# Replacements in an antibody Fv directed at a PadR domain

The antibody covered a surface made of a protruding acidic loop, the strands flanking it and neighbouring helices, on the N-terminal domain of a bacterial PadR transcription regulator. All structures and effects on binding came from computational prediction, and none was measured.

Target: MIKTNLSYYENWIVQARKGLLELMILNRLNKKGECYGYELVKELIAIPGSGLSEGTVYPLLSRLRVQGLVKTSLKESDEGPARKYYSLTGSGEETLNLMNEYWKTLISAE

Starting design: VH: EVQLVESGGGLVQPGGSLRLSCAASGFTFSSYQMHWVRQAPGKGLEWVAGINLKSGYAYYADSVKGRFTISADTSKNTAYLQMNSLRAEDTAVYYCARLSSSSLVSFDYWGQGTLVTVSS VL: DIQMTQSPSSLSASVGDRVTITCRASQDTDYYAAWYQQKPGKAPKLLISWNDKLESGVPSRFSGSGSGTDFTLTISSLQPEDFATYYCQQLFHDTFTFGQGTKVEIK

H: and L: mark heavy- and light-chain residues, numbered sequentially along each chain; unprefixed residues are the target's. Each round was built on, and compared with, the best design so far, which changed only where stated.

## Round 1: glycine in place of H:Ser103, asparagine in place of L:Tyr31, serine in place of L:Asp94

H:Ser103 grazed Leu74, L:Tyr31 lay against Lys84, and L:Asp94 touched Pro81. The variant was predicted to bind much worse. No reliable pose emerged, leaving the cause unresolved.

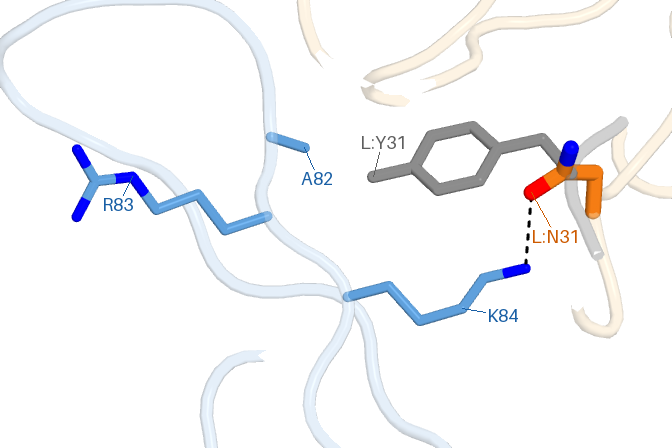
Asparagine (orange) in place of L:Tyr31 (gray), with target residues Ala82, Arg83 and Lys84 (blue). The close-ups each come from a single predicted structure, whose polar contacts are dashed; the text counts only contacts that most of the models share.

## Round 2: tyrosine in place of H:Asn52, serine in place of H:Tyr59, asparagine in place of L:Asp28

H:Asn52 hydrogen-bonded to the Ser77 backbone, H:Tyr59 covered Gly80 and Pro81, and L:Asp28 brushed Tyr58, Pro59 and Ser62. These replacements were predicted to be strongly deleterious. The pose was uncertain, but crowding at H:52 or lost ring packing at H:59 could have contributed.

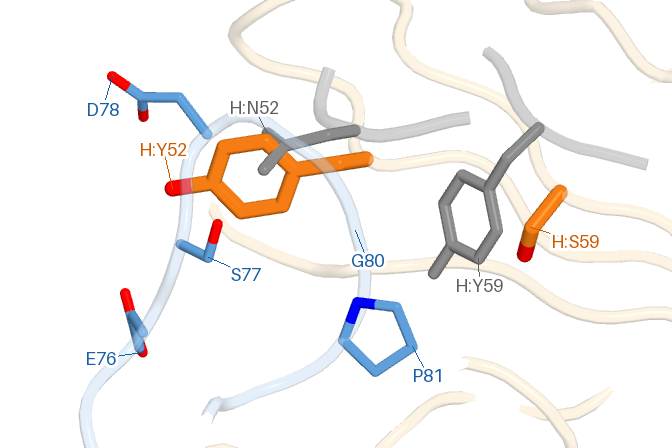
Tyrosine in place of H:Asn52 and serine in place of H:Tyr59, beside Ser77, Gly80 and Pro81.

## Round 3: serine in place of L:Leu91, lysine in place of L:Phe92

In CDR-L3, L:Leu91 rested on Pro81, and L:Phe92 on Tyr38 and Tyr58. The pair was far inferior by the score. L:Lys92 formed a salt bridge with Glu54, while L:Ser91 hardly reached Pro81. An exposed ion pair probably could not repay the lost hydrophobic packing.

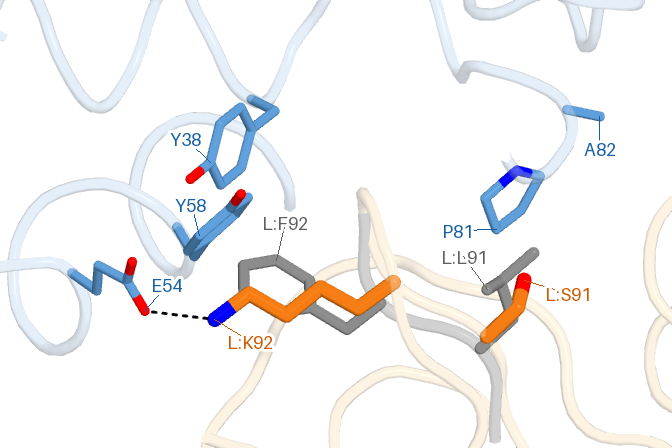
Lysine in place of L:Phe92 and serine in place of L:Leu91, near Tyr38, Glu54, Tyr58 and Pro81.

## Round 4: arginine in place of H:Tyr57, phenylalanine in place of H:Leu104, isoleucine in place of L:Asp30

H:Tyr57 lay over Glu79 and Gly80, and H:Leu104 against Leu74, Glu76 and Ala82. L:Asp30 paired with Arg65 and Lys84, hydrogen-bonded to Tyr86 and touched Ser62. The combination was predicted to diminish binding greatly. It could not be placed reliably, though isoleucine's lack of charge was a plausible liability beside those basic residues.

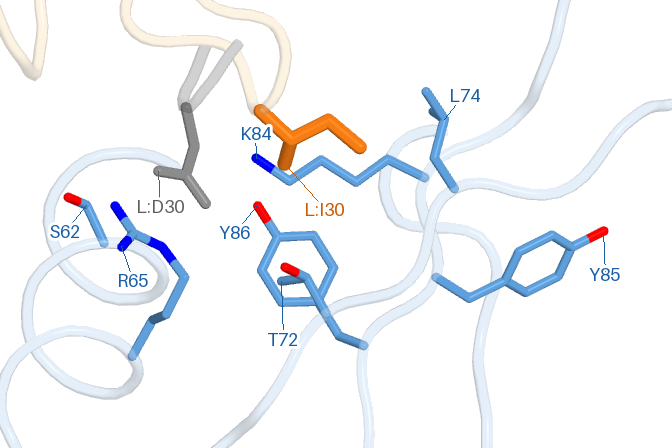
Isoleucine in place of L:Asp30, overlaid on the earlier design's pose near Arg65, Lys84 and Tyr86.

## Round 5: asparagine in place of H:Tyr57, alanine in place of L:Leu91

Both original residues packed against the loop, H:Tyr57 at Glu79 and Gly80, and L:Leu91 at Pro81. The variant was predicted to bind far more weakly. L:Ala91 still met Pro81, but H:Asn57 only skimmed the loop, and L:His93 lost Tyr36. New hydrogen bonds to the loop backbone apparently did not offset the smaller side chains.

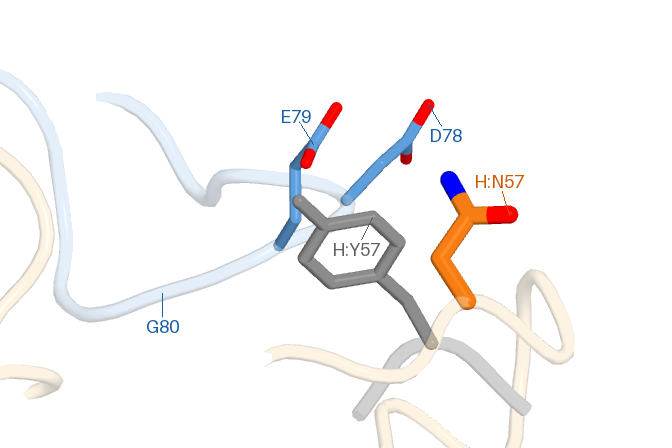
Asparagine in place of H:Tyr57, beside Asp78, Glu79 and Gly80.

## Round 6: leucine in place of L:Tyr31, glycine in place of L:Asp94

L:Tyr31 leaned on Lys84, and L:Asp94 on Pro81. A large loss of binding was predicted, with no dependable pose. As in round 1, these positions changed together, so their effects could not be separated.

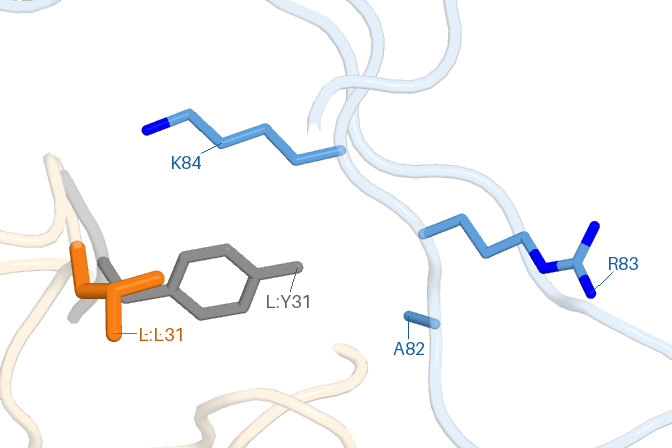
Leucine in place of L:Tyr31, near Ala82, Arg83 and Lys84.

## Round 7: valine in place of H:Tyr57, glutamine in place of L:Asp30

H:Tyr57 covered Glu79 and Gly80, while L:Asp30 bridged Arg65 and Lys84. By the score, the result was greatly inferior. H:Val57 kept only Glu79, and L:Gln30 hydrogen-bonded to Arg65 but formed no salt bridge. The missing negative charge was a likely cost.

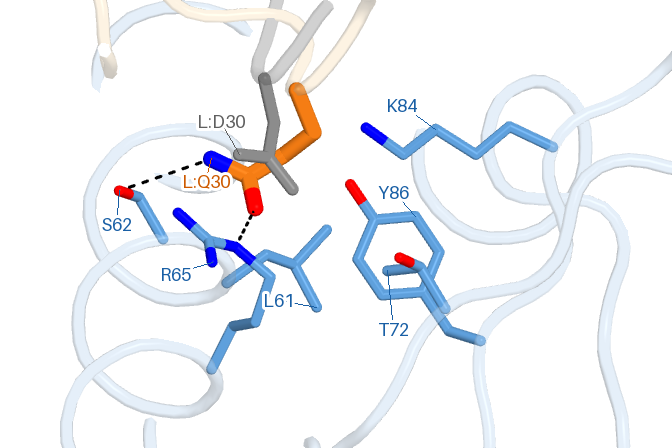
Glutamine in place of L:Asp30, among Ser62, Arg65, Lys84 and Tyr86.

## Round 8: serine in place of H:Asn52, leucine in place of H:Tyr57, proline in place of L:Leu91

All three held the loop: H:Asn52 at Ser77, H:Tyr57 at Glu79 and Gly80, and L:Leu91 at Pro81. The set was predicted to be roughly neutral and was not retained. H:Ser52 met Asp78, H:Leu57 met Glu79, and L:Pro91 stayed on Pro81. New backbone hydrogen bonds from H:Gln33 and H:Tyr59 may have balanced the lost contacts.

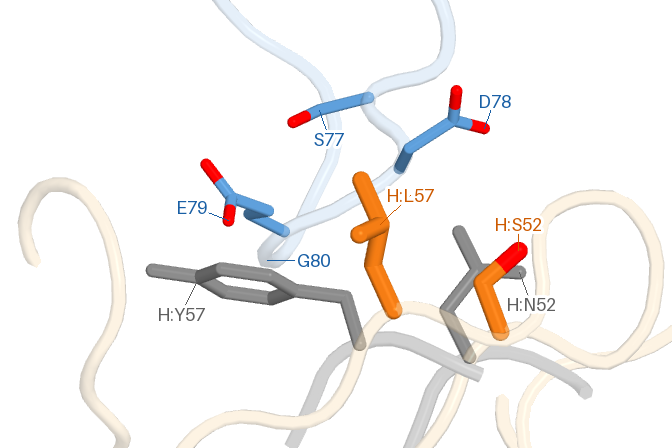
Leucine in place of H:Tyr57 and serine in place of H:Asn52, along Ser77 to Gly80.

## Round 9: glycine in place of H:Lys54, tyrosine in place of L:Gln27, aspartate in place of L:Tyr31

H:Lys54 formed a salt bridge with Glu76, L:Gln27 hydrogen-bonded to Glu54, and L:Tyr31 lay against Lys84. The variant was predicted to bind better and became the best design so far. L:Tyr27 added packing to the Glu54 hydrogen bond, and L:Asp31 took over the Lys84 salt bridge from L:Asp30. H:Gly54 made no stable contact, suggesting that the Glu76 pairing was dispensable, although no replacement was tested alone.

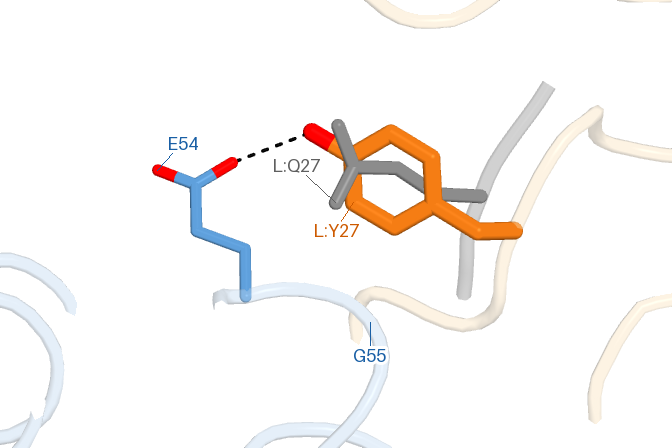
Tyrosine in place of L:Gln27, beside Glu54 and Gly55.

## Round 10: valine in place of H:Ser101, glutamine in place of L:Tyr27, aspartate in place of L:Asn51

Only L:Tyr27 steadily engaged the target, at Glu54. These changes were predicted to be deleterious. L:Gln27 kept the hydrogen bond without the packing, the other new residues remained clear of the target, and L:Trp50 lost Leu74. This was consistent with a useful ring at L:27.

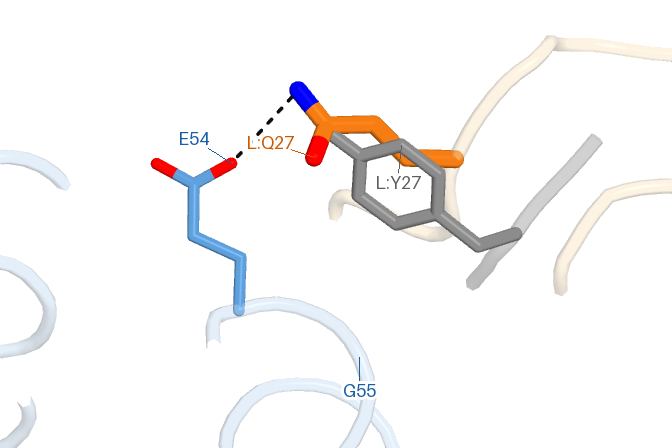
Glutamine in place of L:Tyr27, beside Glu54 and Gly55.

## Round 11: leucine in place of H:Tyr59, proline in place of L:Phe92, glutamine in place of L:His93

H:Tyr59 covered Gly80 and Pro81, L:Phe92 met Tyr38 and Tyr58, and L:His93 touched Tyr38 and hydrogen-bonded to Tyr36. Predicted binding diminished sharply. No trustworthy pose was obtained; removing so much aromatic surface was one possible cause.

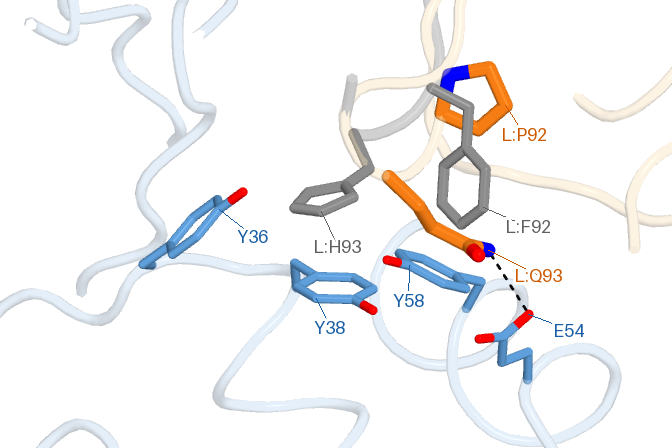
Glutamine in place of L:His93 and proline in place of L:Phe92, near Tyr36, Tyr38 and Tyr58.

## Round 12: asparagine in place of H:Gln33, tyrosine in place of H:Leu104, phenylalanine in place of L:Trp50

H:Gln33 hydrogen-bonded to the Gly80 backbone, H:Leu104 contacted Leu74, Glu76 and Ala82, and L:Trp50 lay on Leu74. The variant was predicted to bind more weakly. L:Phe50 kept its contact, and H:Tyr104 gained a hydrogen bond to Glu76 but left Leu74. H:Asn33, probably too short, lost the backbone bond.

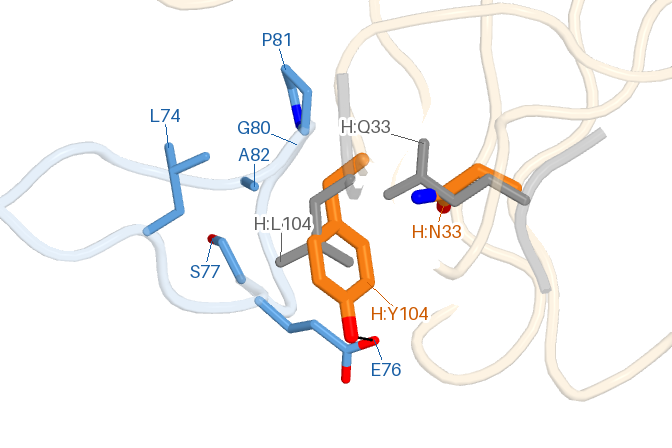
Tyrosine in place of H:Leu104 and asparagine in place of H:Gln33, near Leu74, Glu76 and Gly80.

## Round 13: valine in place of H:Ser101, alanine in place of H:Asp108

Neither CDR-H3 residue had a stable target contact. The pair was predicted to be about neutral and was not kept. Both new side chains also stayed clear, though H:Asn52 gained loop contacts. Tolerance of H:Val101 here hinted that the light-chain replacements explained round 10.

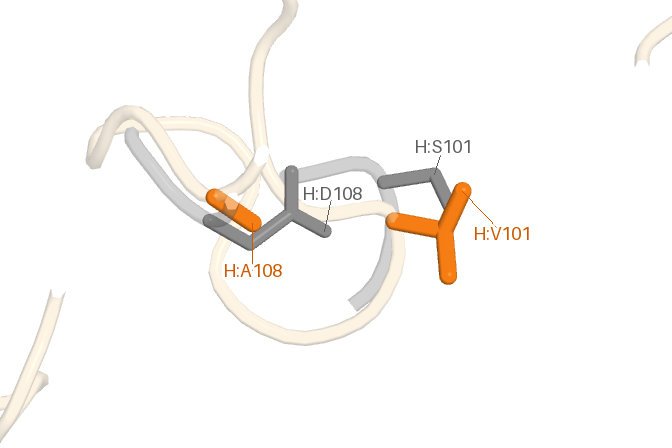
Valine in place of H:Ser101 and alanine in place of H:Asp108, with no target residue near enough to draw.

## Round 14: glutamate in place of L:Asp31, leucine in place of L:His93

L:Asp31 paired with Lys84, while L:His93 touched Tyr38 and hydrogen-bonded to Tyr36. This variant was superior by the score and became the best design so far. L:Glu31 preserved the salt bridge, L:Leu93 kept only Tyr38, and L:Tyr27 reached Gly55. Glutamate's reach or leucine's hydrophobicity may have helped, but L:Phe92 lost Tyr38 and L:Phe96 lost Pro81, so the contacts did not clearly explain the gain.

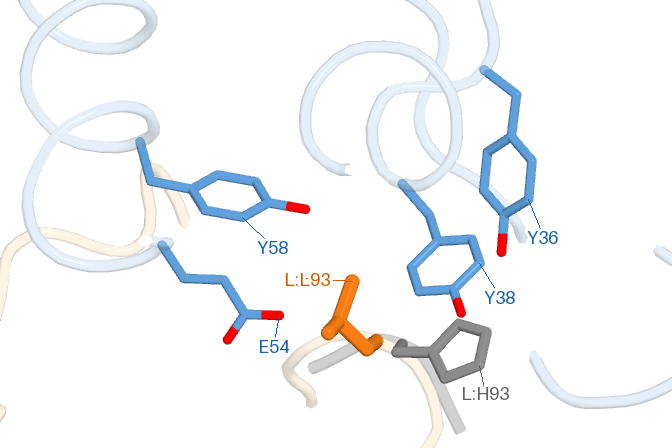
Leucine in place of L:His93, near Tyr36, Tyr38, Glu54 and Tyr58.

## Round 15: serine in place of H:Leu104, leucine in place of L:Thr29, isoleucine in place of L:Phe92

H:Leu104 sat against Leu74, Glu76 and Ala82; L:Thr29 grazed Tyr58, and L:Phe92 packed against it. The design was predicted to bind much more weakly. Its pose was unreliable, but hydrophobic packing may have suffered in both chains.

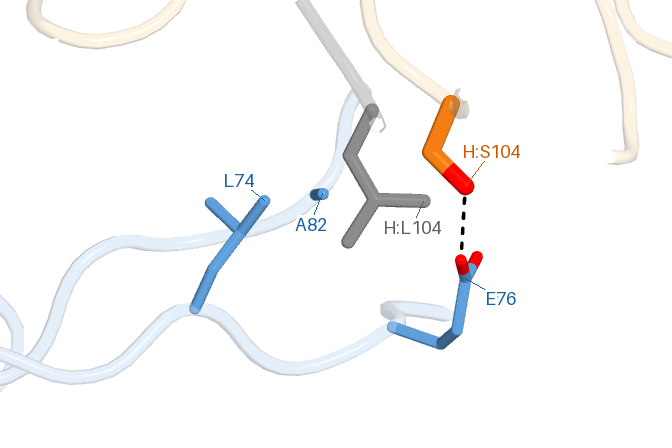
Serine in place of H:Leu104, near Leu74, Glu76 and Ala82.

## Round 16: arginine in place of H:Tyr57, phenylalanine in place of L:Tyr32, histidine in place of L:Leu93

H:Tyr57 covered Glu79 and Gly80, L:Tyr32 brushed Arg65, and L:Leu93 rested on Tyr38. The outcome was inferior by the score. H:Arg57 touched Asp78 and Glu79 without a salt bridge, and L:Phe32 still only brushed Arg65. L:His93 added Tyr58 packing and a Glu54 hydrogen bond, so extra contacts did not ensure better predicted binding.

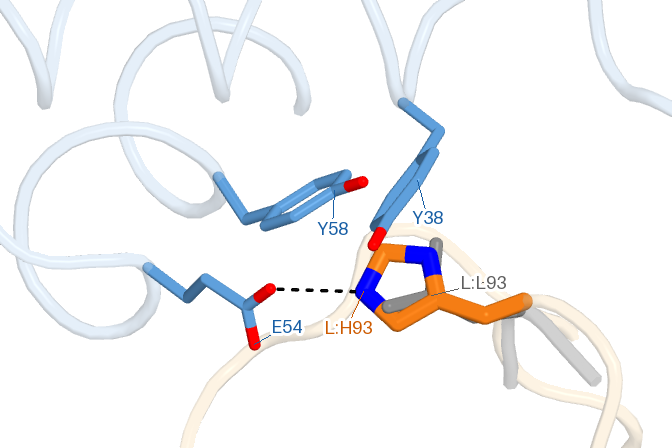
Histidine in place of L:Leu93, near Tyr38, Glu54 and Tyr58.

## The best design and the target's preferences

The round 14 design was best overall, with a confidently modelled interface, and was predicted to bind better than the start. It carried H:Gly54, L:Tyr27, L:Glu31 and L:Leu93.

Final design: VH: EVQLVESGGGLVQPGGSLRLSCAASGFTFSSYQMHWVRQAPGKGLEWVAGINLGSGYAYYADSVKGRFTISADTSKNTAYLQMNSLRAEDTAVYYCARLSSSSLVSFDYWGQGTLVTVSS VL: DIQMTQSPSSLSASVGDRVTITCRASYDTDEYAAWYQQKPGKAPKLLISWNDKLESGVPSRFSGSGSGTDFTLTISSLQPEDFATYYCQQLFLDTFTFGQGTKVEIK

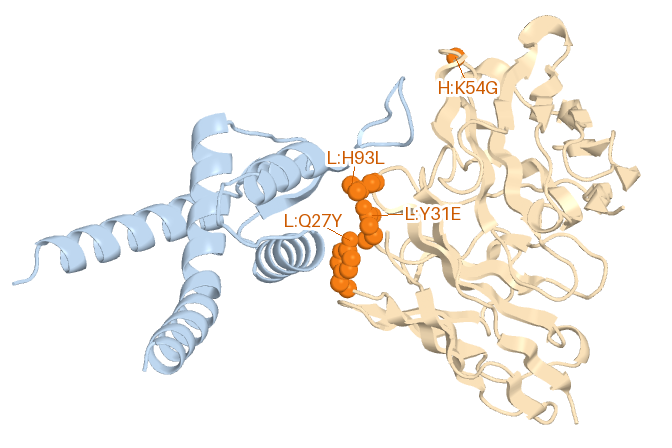
The final complex, with the target pale blue, the binder pale orange and side chains differing from the start as orange spheres.

Because replacements always came in groups, each preference remained an inference. The predictions favored acidic residues at L:30 and L:31, facing Arg65 and Lys84. Against the helices, they favored tyrosine at L:27 on Glu54, phenylalanine at L:92 on Tyr58 and, tentatively, leucine at L:93 on Tyr38.

Around the acidic loop, they favored backbone hydrogen bonds and packing over positive charge: H:Gln33, H:Asn52 and H:Ser55 for the backbone, tyrosines at H:57 and H:59, and leucine at L:91 on Pro81. Leucine at H:57 and proline at L:91 were tolerated in combination. Leu74 was best served by H:Leu104 alongside an aromatic at L:50.

The predictions argued against neutralizing L:Asp30, shortening H:Gln33, placing small residues at H:57, L:91 or L:94, and replacing H:Tyr59, H:Leu104 or L:Phe92, even in exchange for a new polar contact.